Reading an antibody interface through its replacements

Our starting design is an antibody Fv whose heavy chain sits against a short helix of the target, while its light chain reaches over the neighbouring loops and a strand. That target is the putative regulatory protein SAMN05421659_106152 from Eubacteriales, or possibly one domain of it. Every structure and every change in binding we will see is computed, not measured.

The target: MTQLINIGFGNIVNSDKIVAIIAPDSAPAKRLVQNSKETGNVVDATQGRRTRAVIITDSAHVILSALLPETISGRYKGEDNE

The starting design: VH: EVQLVESGGGLIQPGGSLRLSCVVSGFTVSSNLMSWIRQAPGKGLEWVSVIYPSGETHYADSVKGRFTISRDSSQNTLYLQMNSLRAEDTAVYYCARLLNRRGAWGQGTLVTVSS VL: DIQMTQSPSPLSASVGDRVTITCQASQDIIEVFNWYQQKPGKAPKLLIHDASKLKAGVPSRFSGSGSGTDFTFTISSLQPEDIATYYCQQFDDNSITFGGGTKVEIK

Predicted complex (target, then binder):
Amino acid sequence: MTQLINIGFGNIVNSDKIVAIIAPDSAPAKRLVQNSKETGNVVDATQGRRTRAVIITDSAHVILSALLPETISGRYKGEDNE
Amino acid sequence: EVQLVESGGGLIQPGGSLRLSCVVSGFTVSSNLMSWIRQAPGKGLEWVSVIYPSGETHYADSVKGRFTISRDSSQNTLYLQMNSLRAEDTAVYYCARLLNRRGAWGQGTLVTVSS
Amino acid sequence: DIQMTQSPSPLSASVGDRVTITCQASQDIIEVFNWYQQKPGKAPKLLIHDASKLKAGVPSRFSGSGSGTDFTFTISSLQPEDIATYYCQQFDDNSITFGGGTKVEIK
């Protein structure tokens, strides 16, 4: 189902457009972010807080969030009680 | 159902050591952000430590260097190793999962540090 | 660390009163904000998660609101069984912070 997910500071993403949510610390994740910066395809949604998740979209944009991947994925079905 | 059961508390002299255990059922410890929280008698809740699914750990300044959080995935158990105990560490210690709607707490185990 | 200022503490009210408890954070809260009830000798019990969402099985007289730095917890009509201490709680990626607690008593 299509859901709109808050990824911090009122920034909203369409769940149907998310390909992956990965941690920012690996060499592949860092390379991806750097390459996307060079092509102008990074959206920084952290407001200067430490990046905790890298959201890969189906449009080749990469979104940086200060929320943990587990928090974002948990919001995917926001009314799920367990 | 989800259950968290703490054990290992007791009376210990200052400078002593204790290891607390929290046996979990209903979810996998290593897949969840897990915390220890304590409450001194008559006082409020104070966070002690957290361990992330990745294994990354963080500690409150008051316990840093003395306490170590860890886990054993095969036994689905969270631990808190407490060294160099002080009177101010006297508290009920709770094991908790602290994310959103899935928050769950154990009943706590009492640690008393007194000579 | 994010500081959490919780007020009032303590609070006396009559059965049937509307009770309001507030928490103010030193920085915006974007990830986790919860309200807990704790009765003497018991572990805290989650009442409200994500600032405003009632946990299953919690009576509808409990509610929460707020975002950013200012959060409010309300009991619409205080019942005798609501005598407890209430705590707000936030989580950021480095630490967890609780408010100082509000002990609610019947006068």

Numbering runs sequentially along each chain, and binder residues are marked heavy or light. Heavy Tyr52 and light Phe91 rest on the target's Leu68, heavy Leu99 lies against its Glu70, and light Ile30 covers its Phe9 and Leu67. Light Glu31 hydrogen bonds to the target's Thr71, and light Asp93 forms a salt bridge with its Arg52. Each design is compared with the parent, meaning the best design so far.

We begin in CDR-H3 with heavy N100G + R101N. Heavy Asn100 has no steady contact, while heavy Arg101 hydrogen bonds to the backbone of the target's Gly74 and leans on Asp80. Predicted binding stays about the same. The model cannot place this design with confidence, so contacts offer no explanation, and we keep the starting design.

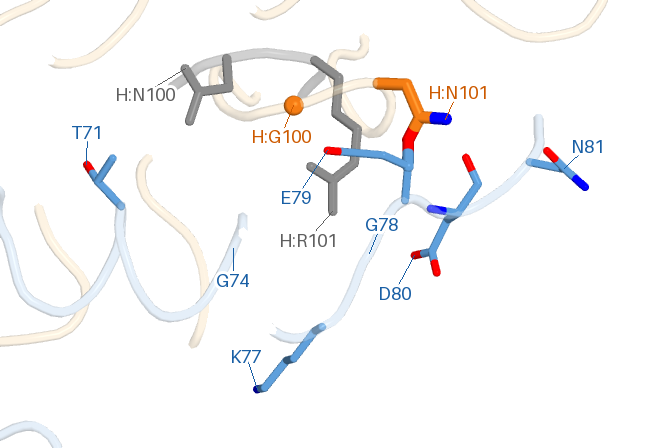
Heavy N100G + R101N near the target's Thr71, Gly74 and Asp80, with old side chains gray, new ones orange and target residues blue. The close-ups each come from a single predicted structure, whose polar contacts are dashed; some don't hold up in repeat predictions, and the text doesn't count them.

Now take heavy R97I + light E31I. Heavy Arg97, in CDR-H3, pairs with the target's Glu82. Light Glu31, in CDR-L1, lies against the target's Leu67, Leu68 and Thr71, hydrogen bonding to Thr71 and the Leu68 backbone. This design is predicted to bind worse and is dropped. No reliable pose emerges. Isoleucine cannot make either side chain's polar bonds, which may be the cost, though we cannot say which replacement matters.

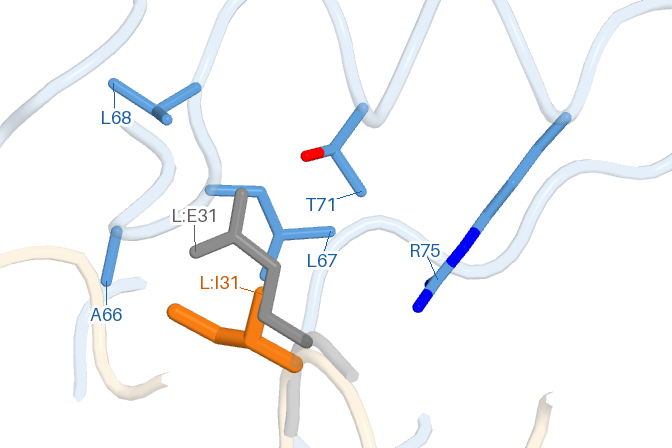
Light E31I, laid onto the parent's pose, beside the target's Leu67, Leu68, Thr71 and Arg75.

Heavy Y52R + R97Q changes the CDR-H2 tyrosine resting on the target's Leu68 and the arginine paired with its Glu82. The modelled interaction gets stronger, and this becomes the parent. Heavy Arg52 still lies on Leu68 and adds a salt bridge to the target's Glu70, which heavy Pro53 now touches too. Heavy Gln97 makes no lasting contact, and heavy Arg101 loses its bond to Gly74. Arginine plausibly suits position 52 because it offers both a hydrocarbon stem and a charged tip, although the two replacements arrive together.

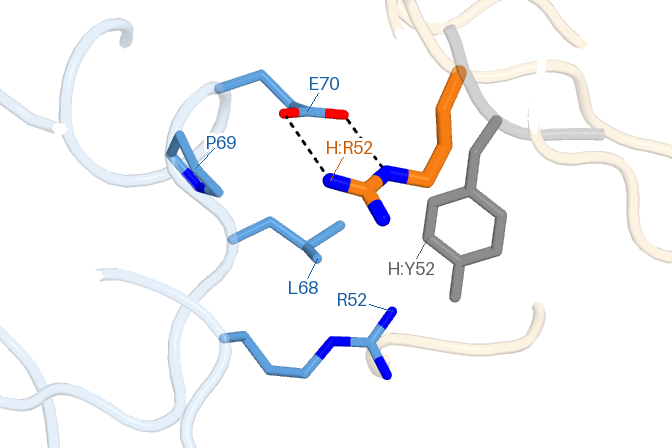
Heavy Y52R with the target's Leu68, Pro69 and Glu70.

Next is heavy R102W + light D28K. In this parent, heavy Arg102 of CDR-H3 forms a salt bridge with the target's Asp80, and light Asp28 of CDR-L1 only brushes its Arg49. By the model, binding is about as likely as before, so the parent stays. The tryptophan grazes the target's Asn81, the lysine's backbone hydrogen bonds to Arg49, and heavy Arg101 trades the Tyr76 backbone for that of Gly74. The Asp80 bridge seems dispensable here, or its loss is offset.

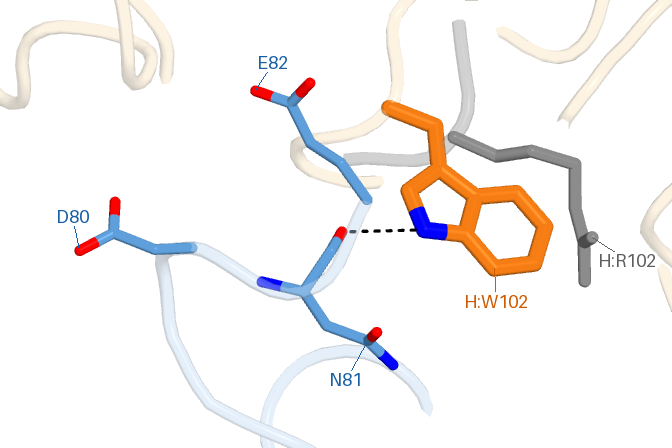
Heavy R102W near the target's Asp80, Asn81 and Glu82.

With heavy R52Y + R101N, we replace the arginine bridging to the target's Glu70 and the one bonded to its Tyr76 backbone. The result is expected to be a weaker binder and is set aside. The pose shifts: the tyrosine keeps Leu68 without the bridge, the asparagine finds no steady partner, and heavy Glu56 pairs with the target's Arg50. Since R101N appeared earlier in a neutral pair, suspicion falls on the lost Glu70 bridge, without proof.

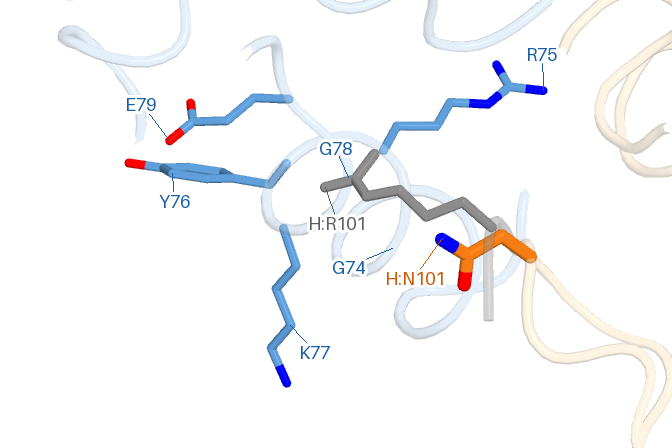
Heavy R101N alongside the target's Gly74, Arg75 and Tyr76.

Heavy R52N + E56P lies wholly in CDR-H2, where heavy Arg52 touches the target's Leu68 and Glu70 and heavy Glu56 has no regular partner. The pair is computed to be unfavorable, and the parent holds. The pose is too uncertain to read. Asparagine is short and neutral, so it probably cannot serve Glu70 as arginine does, and proline may also distort the loop.

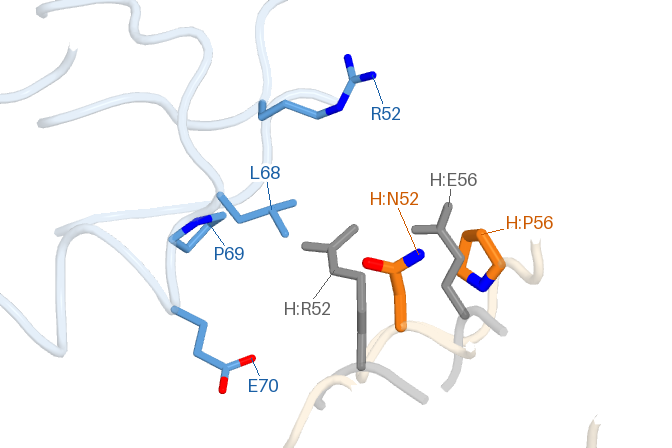
Heavy R52N + E56P with the target's Leu68 and Glu70.

Let us turn to light E31D + D92L. Light Glu31 touches the target's Leu67 and bonds to Thr71, the Leu68 backbone and, through its own backbone, Arg75. Light Asp92, in CDR-L3, has no steady contact. This design is predicted to bind better, and we carry both replacements forward. The binder shifts so that light Asp31 forms a salt bridge with the target's Arg75 and light Leu92 lies against its Arg52. Light Asp28 now pairs with Arg49, heavy Asn100 meets Thr71, and heavy Arg101 regains Gly74, while hydrophobic contacts with Leu67 and Leu68 are lost. The likely gain is a better match to the target's arginines, with acids at their tips and leucine along a stem.

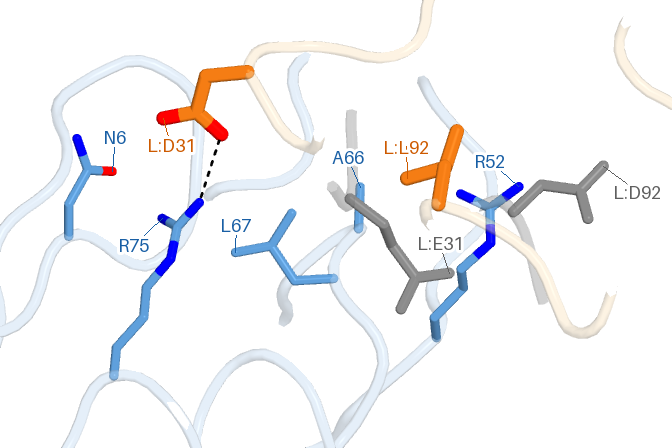
Light E31D + D92L, with the old binder laid onto the new pose, near the target's Arg52, Leu67 and Arg75.

Consider heavy L99E + light D28E. Heavy Leu99, in CDR-H3, rests on the target's Glu70, and light Asp28 is paired with its Arg49. The modelled interaction gets much weaker, and neither replacement is kept. Light Glu28 preserves the bridge, but heavy Glu99 hardly reaches Glu70 or Gly74. Despite some new packing elsewhere, heavy Asn100 comes off Thr71 and heavy Arg101 loses its Gly74 bond. The likeliest cause is an acid facing Glu70, which exchanges packing for charge repulsion.

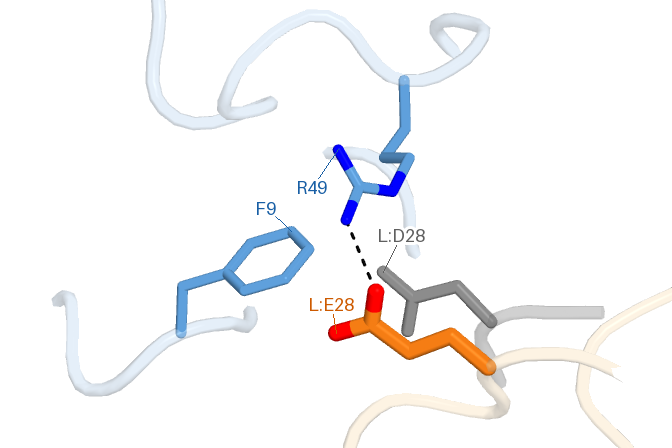
Light D28E beside the target's Phe9 and Arg49.

In heavy F27M + N100G, the CDR-H1 phenylalanine has no steady target contact, whereas the asparagine now lies on the target's Thr71 and Gly74 and bonds to the Thr71 backbone. The model finds this design more likely to bind, making it the new parent. Neither new residue holds a contact, yet heavy Leu99 gains the target's Thr71 and light Ile30 settles onto Ala66 and Leu67. Glycine may let its neighbours sit closer. It brought no gain alongside R101N in the starting design, however, so context or the methionine may matter.

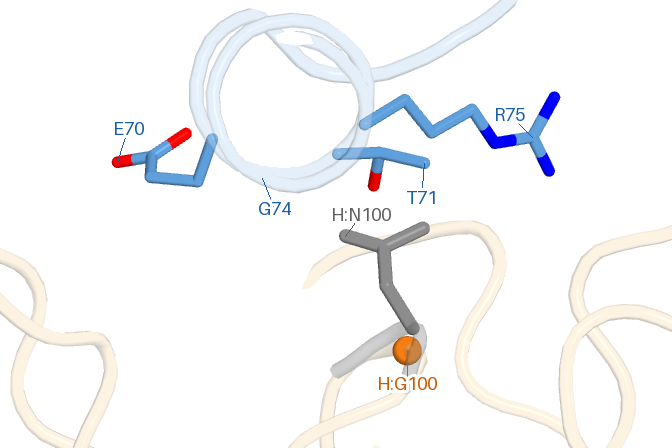
Heavy N100G with the target's Glu70, Thr71, Gly74 and Arg75.

Then comes heavy G26R + P53L. Heavy Gly26, in CDR-H1, is not engaged, and heavy Pro53, in CDR-H2, touches the target's Glu70. The pair is computed to be roughly neutral and is not adopted. The arginine skims the target's Asn81, while the leucine keeps the Glu70 contact and adds a hydrogen bond from its backbone, which proline cannot donate. Packing grows at Asp80 and Arg75, but heavy Leu99 leaves Thr71, so gains and losses may cancel.

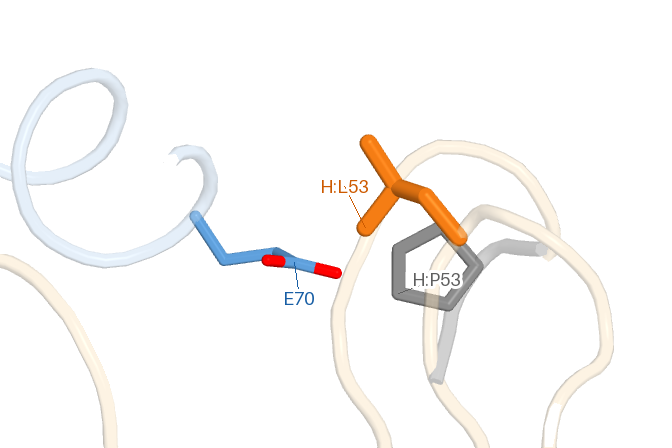
Heavy P53L next to the target's Glu70.

What about light V32P + D93W? Light Val32, in CDR-L1, sits on the target's Thr71, and light Asp93, in CDR-L3, bridges to its Arg50 and Arg52. This design is far less likely to bind, by the model, and is discarded. With no trustworthy pose, we can only infer why: tryptophan removes the charge those arginines pair with, and proline may bend the loop carrying light Asp31.

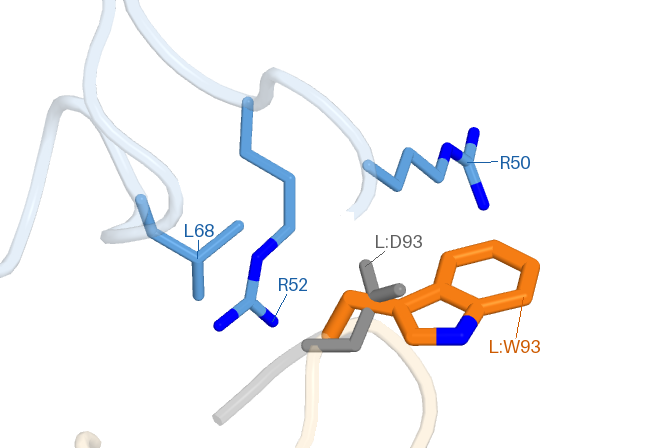
Light D93W with the target's Arg50, Arg52 and Leu68.

Heavy P53L + Q97R replaces the proline on the target's Glu70 and a glutamine with no steady contact. The modelled interaction is essentially unchanged, as is our parent. The leucine again packs and bonds at Glu70, and the arginine finds no partner. Added packing at Glu70, Arg75 and Asp80 comes with losses at Thr71 and Gly74. Position 53 appears to tolerate either nonpolar residue.

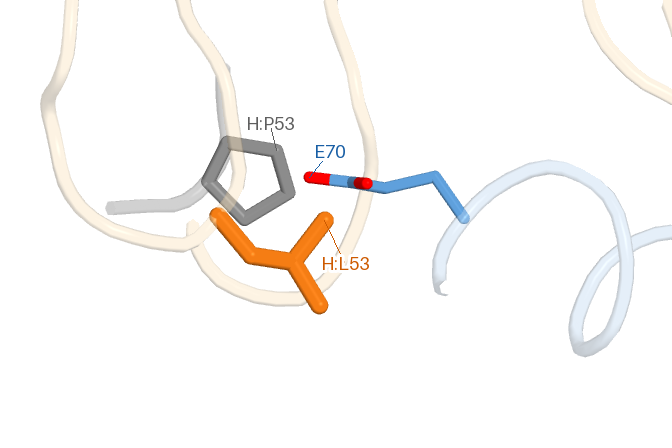
Heavy P53L and the target's Glu70.

In heavy Q97R + light I29V, neither the glutamine nor the CDR-L1 isoleucine starts with a steady contact. We get a design expected to bind about as well, and the parent remains. The valine stays unengaged, while heavy Arg97 bridges to the target's Asp80. Heavy Arg101 and Arg102 bond to the target's backbone at Lys77 and Gly78, as contacts with Thr71 and Gly74 slip. Reaching toward the target's tail seems to bring no net gain.

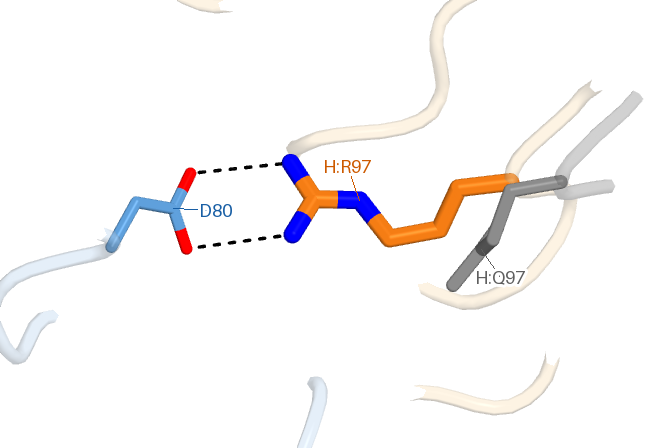
Heavy Q97R and the target's Asp80.

Heavy G26R + light A56E changes residues in CDR-H1 and CDR-L2 that have no regular contact with the target. Predicted binding hardly moves, and we stay with the parent. Neither new side chain engages the target, which probably explains why the added charges matter so little.

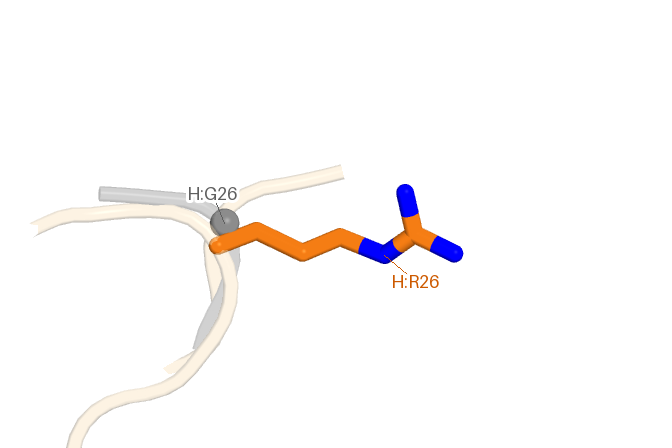
Heavy G26R, with no target residue close enough to be drawn.

Light D50T + L54M lies in CDR-L2, where light Asp50 forms a salt bridge with the target's Arg75 and light Leu54 has no steady contact. This is expected to be a much weaker binder, and it is not retained. The threonine scarcely touches Arg75, and the methionine makes no contact. Heavy Leu99 and light Val32 both lose Thr71, and heavy Arg101 loses Gly74. The missing acid is the probable cause, with the hold on the whole helix loosening as a result.

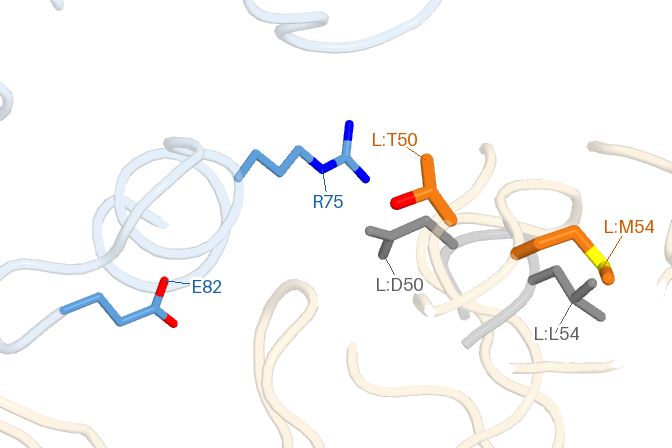
Light D50T + L54M with the target's Arg75 and Glu82.

The best design overall therefore carries heavy F27M + Y52R + R97Q + N100G and light E31D + D92L. It is predicted to bind far better than the starting design, with moderate confidence in the modelled interface.

Its sequence: VH: EVQLVESGGGLIQPGGSLRLSCVVSGMTVSSNLMSWIRQAPGKGLEWVSVIRPSGETHYADSVKGRFTISRDSSQNTLYLQMNSLRAEDTAVYYCAQLLGRRGAWGQGTLVTVSS VL: DIQMTQSPSPLSASVGDRVTITCQASQDIIDVFNWYQQKPGKAPKLLIHDASKLKAGVPSRFSGSGSGTDFTFTISSLQPEDIATYYCQQFLDNSITFGGGTKVEIK

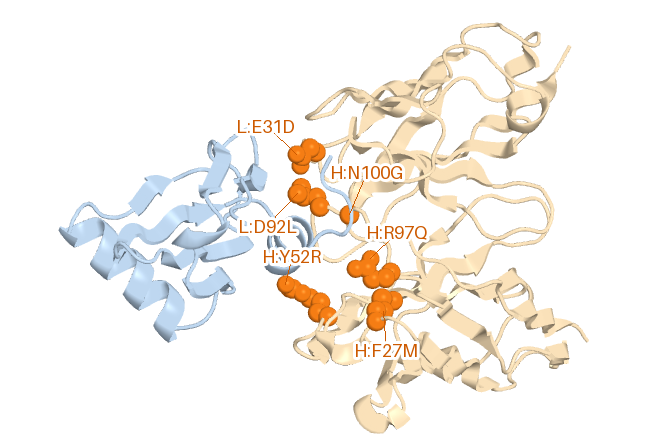
The whole final complex, with the target pale blue, the binder pale orange and the side chains that differ from the start as orange spheres.

So what does this target want? The predictions favor acids facing its arginines: light Asp31 and Asp50 at Arg75, light Asp93 at Arg50 and Arg52, and, less certainly, light Asp28 at Arg49. Its Glu70 is best met by a long positive side chain at heavy 52. Nonpolar residues fill the spaces between, with heavy Leu99 on Glu70 and Thr71, light Val32 on Thr71, light Leu92 on Arg52, and light Ile30 on Phe9, Ala66 and Leu67. Heavy Arg101 bonds to the helix backbone, and a small residue at heavy 100 may help the fit.

Because replacements came in pairs, these individual roles remain inferences. Still, the predictions argue against placing an acid opposite Glu70, giving up the arginine at heavy 52, or removing the acids at light 50 and 93, and they suggest caution with new prolines in the binding loops. They show little reward for chasing the tail around Asp80 or adding charges away from the interface.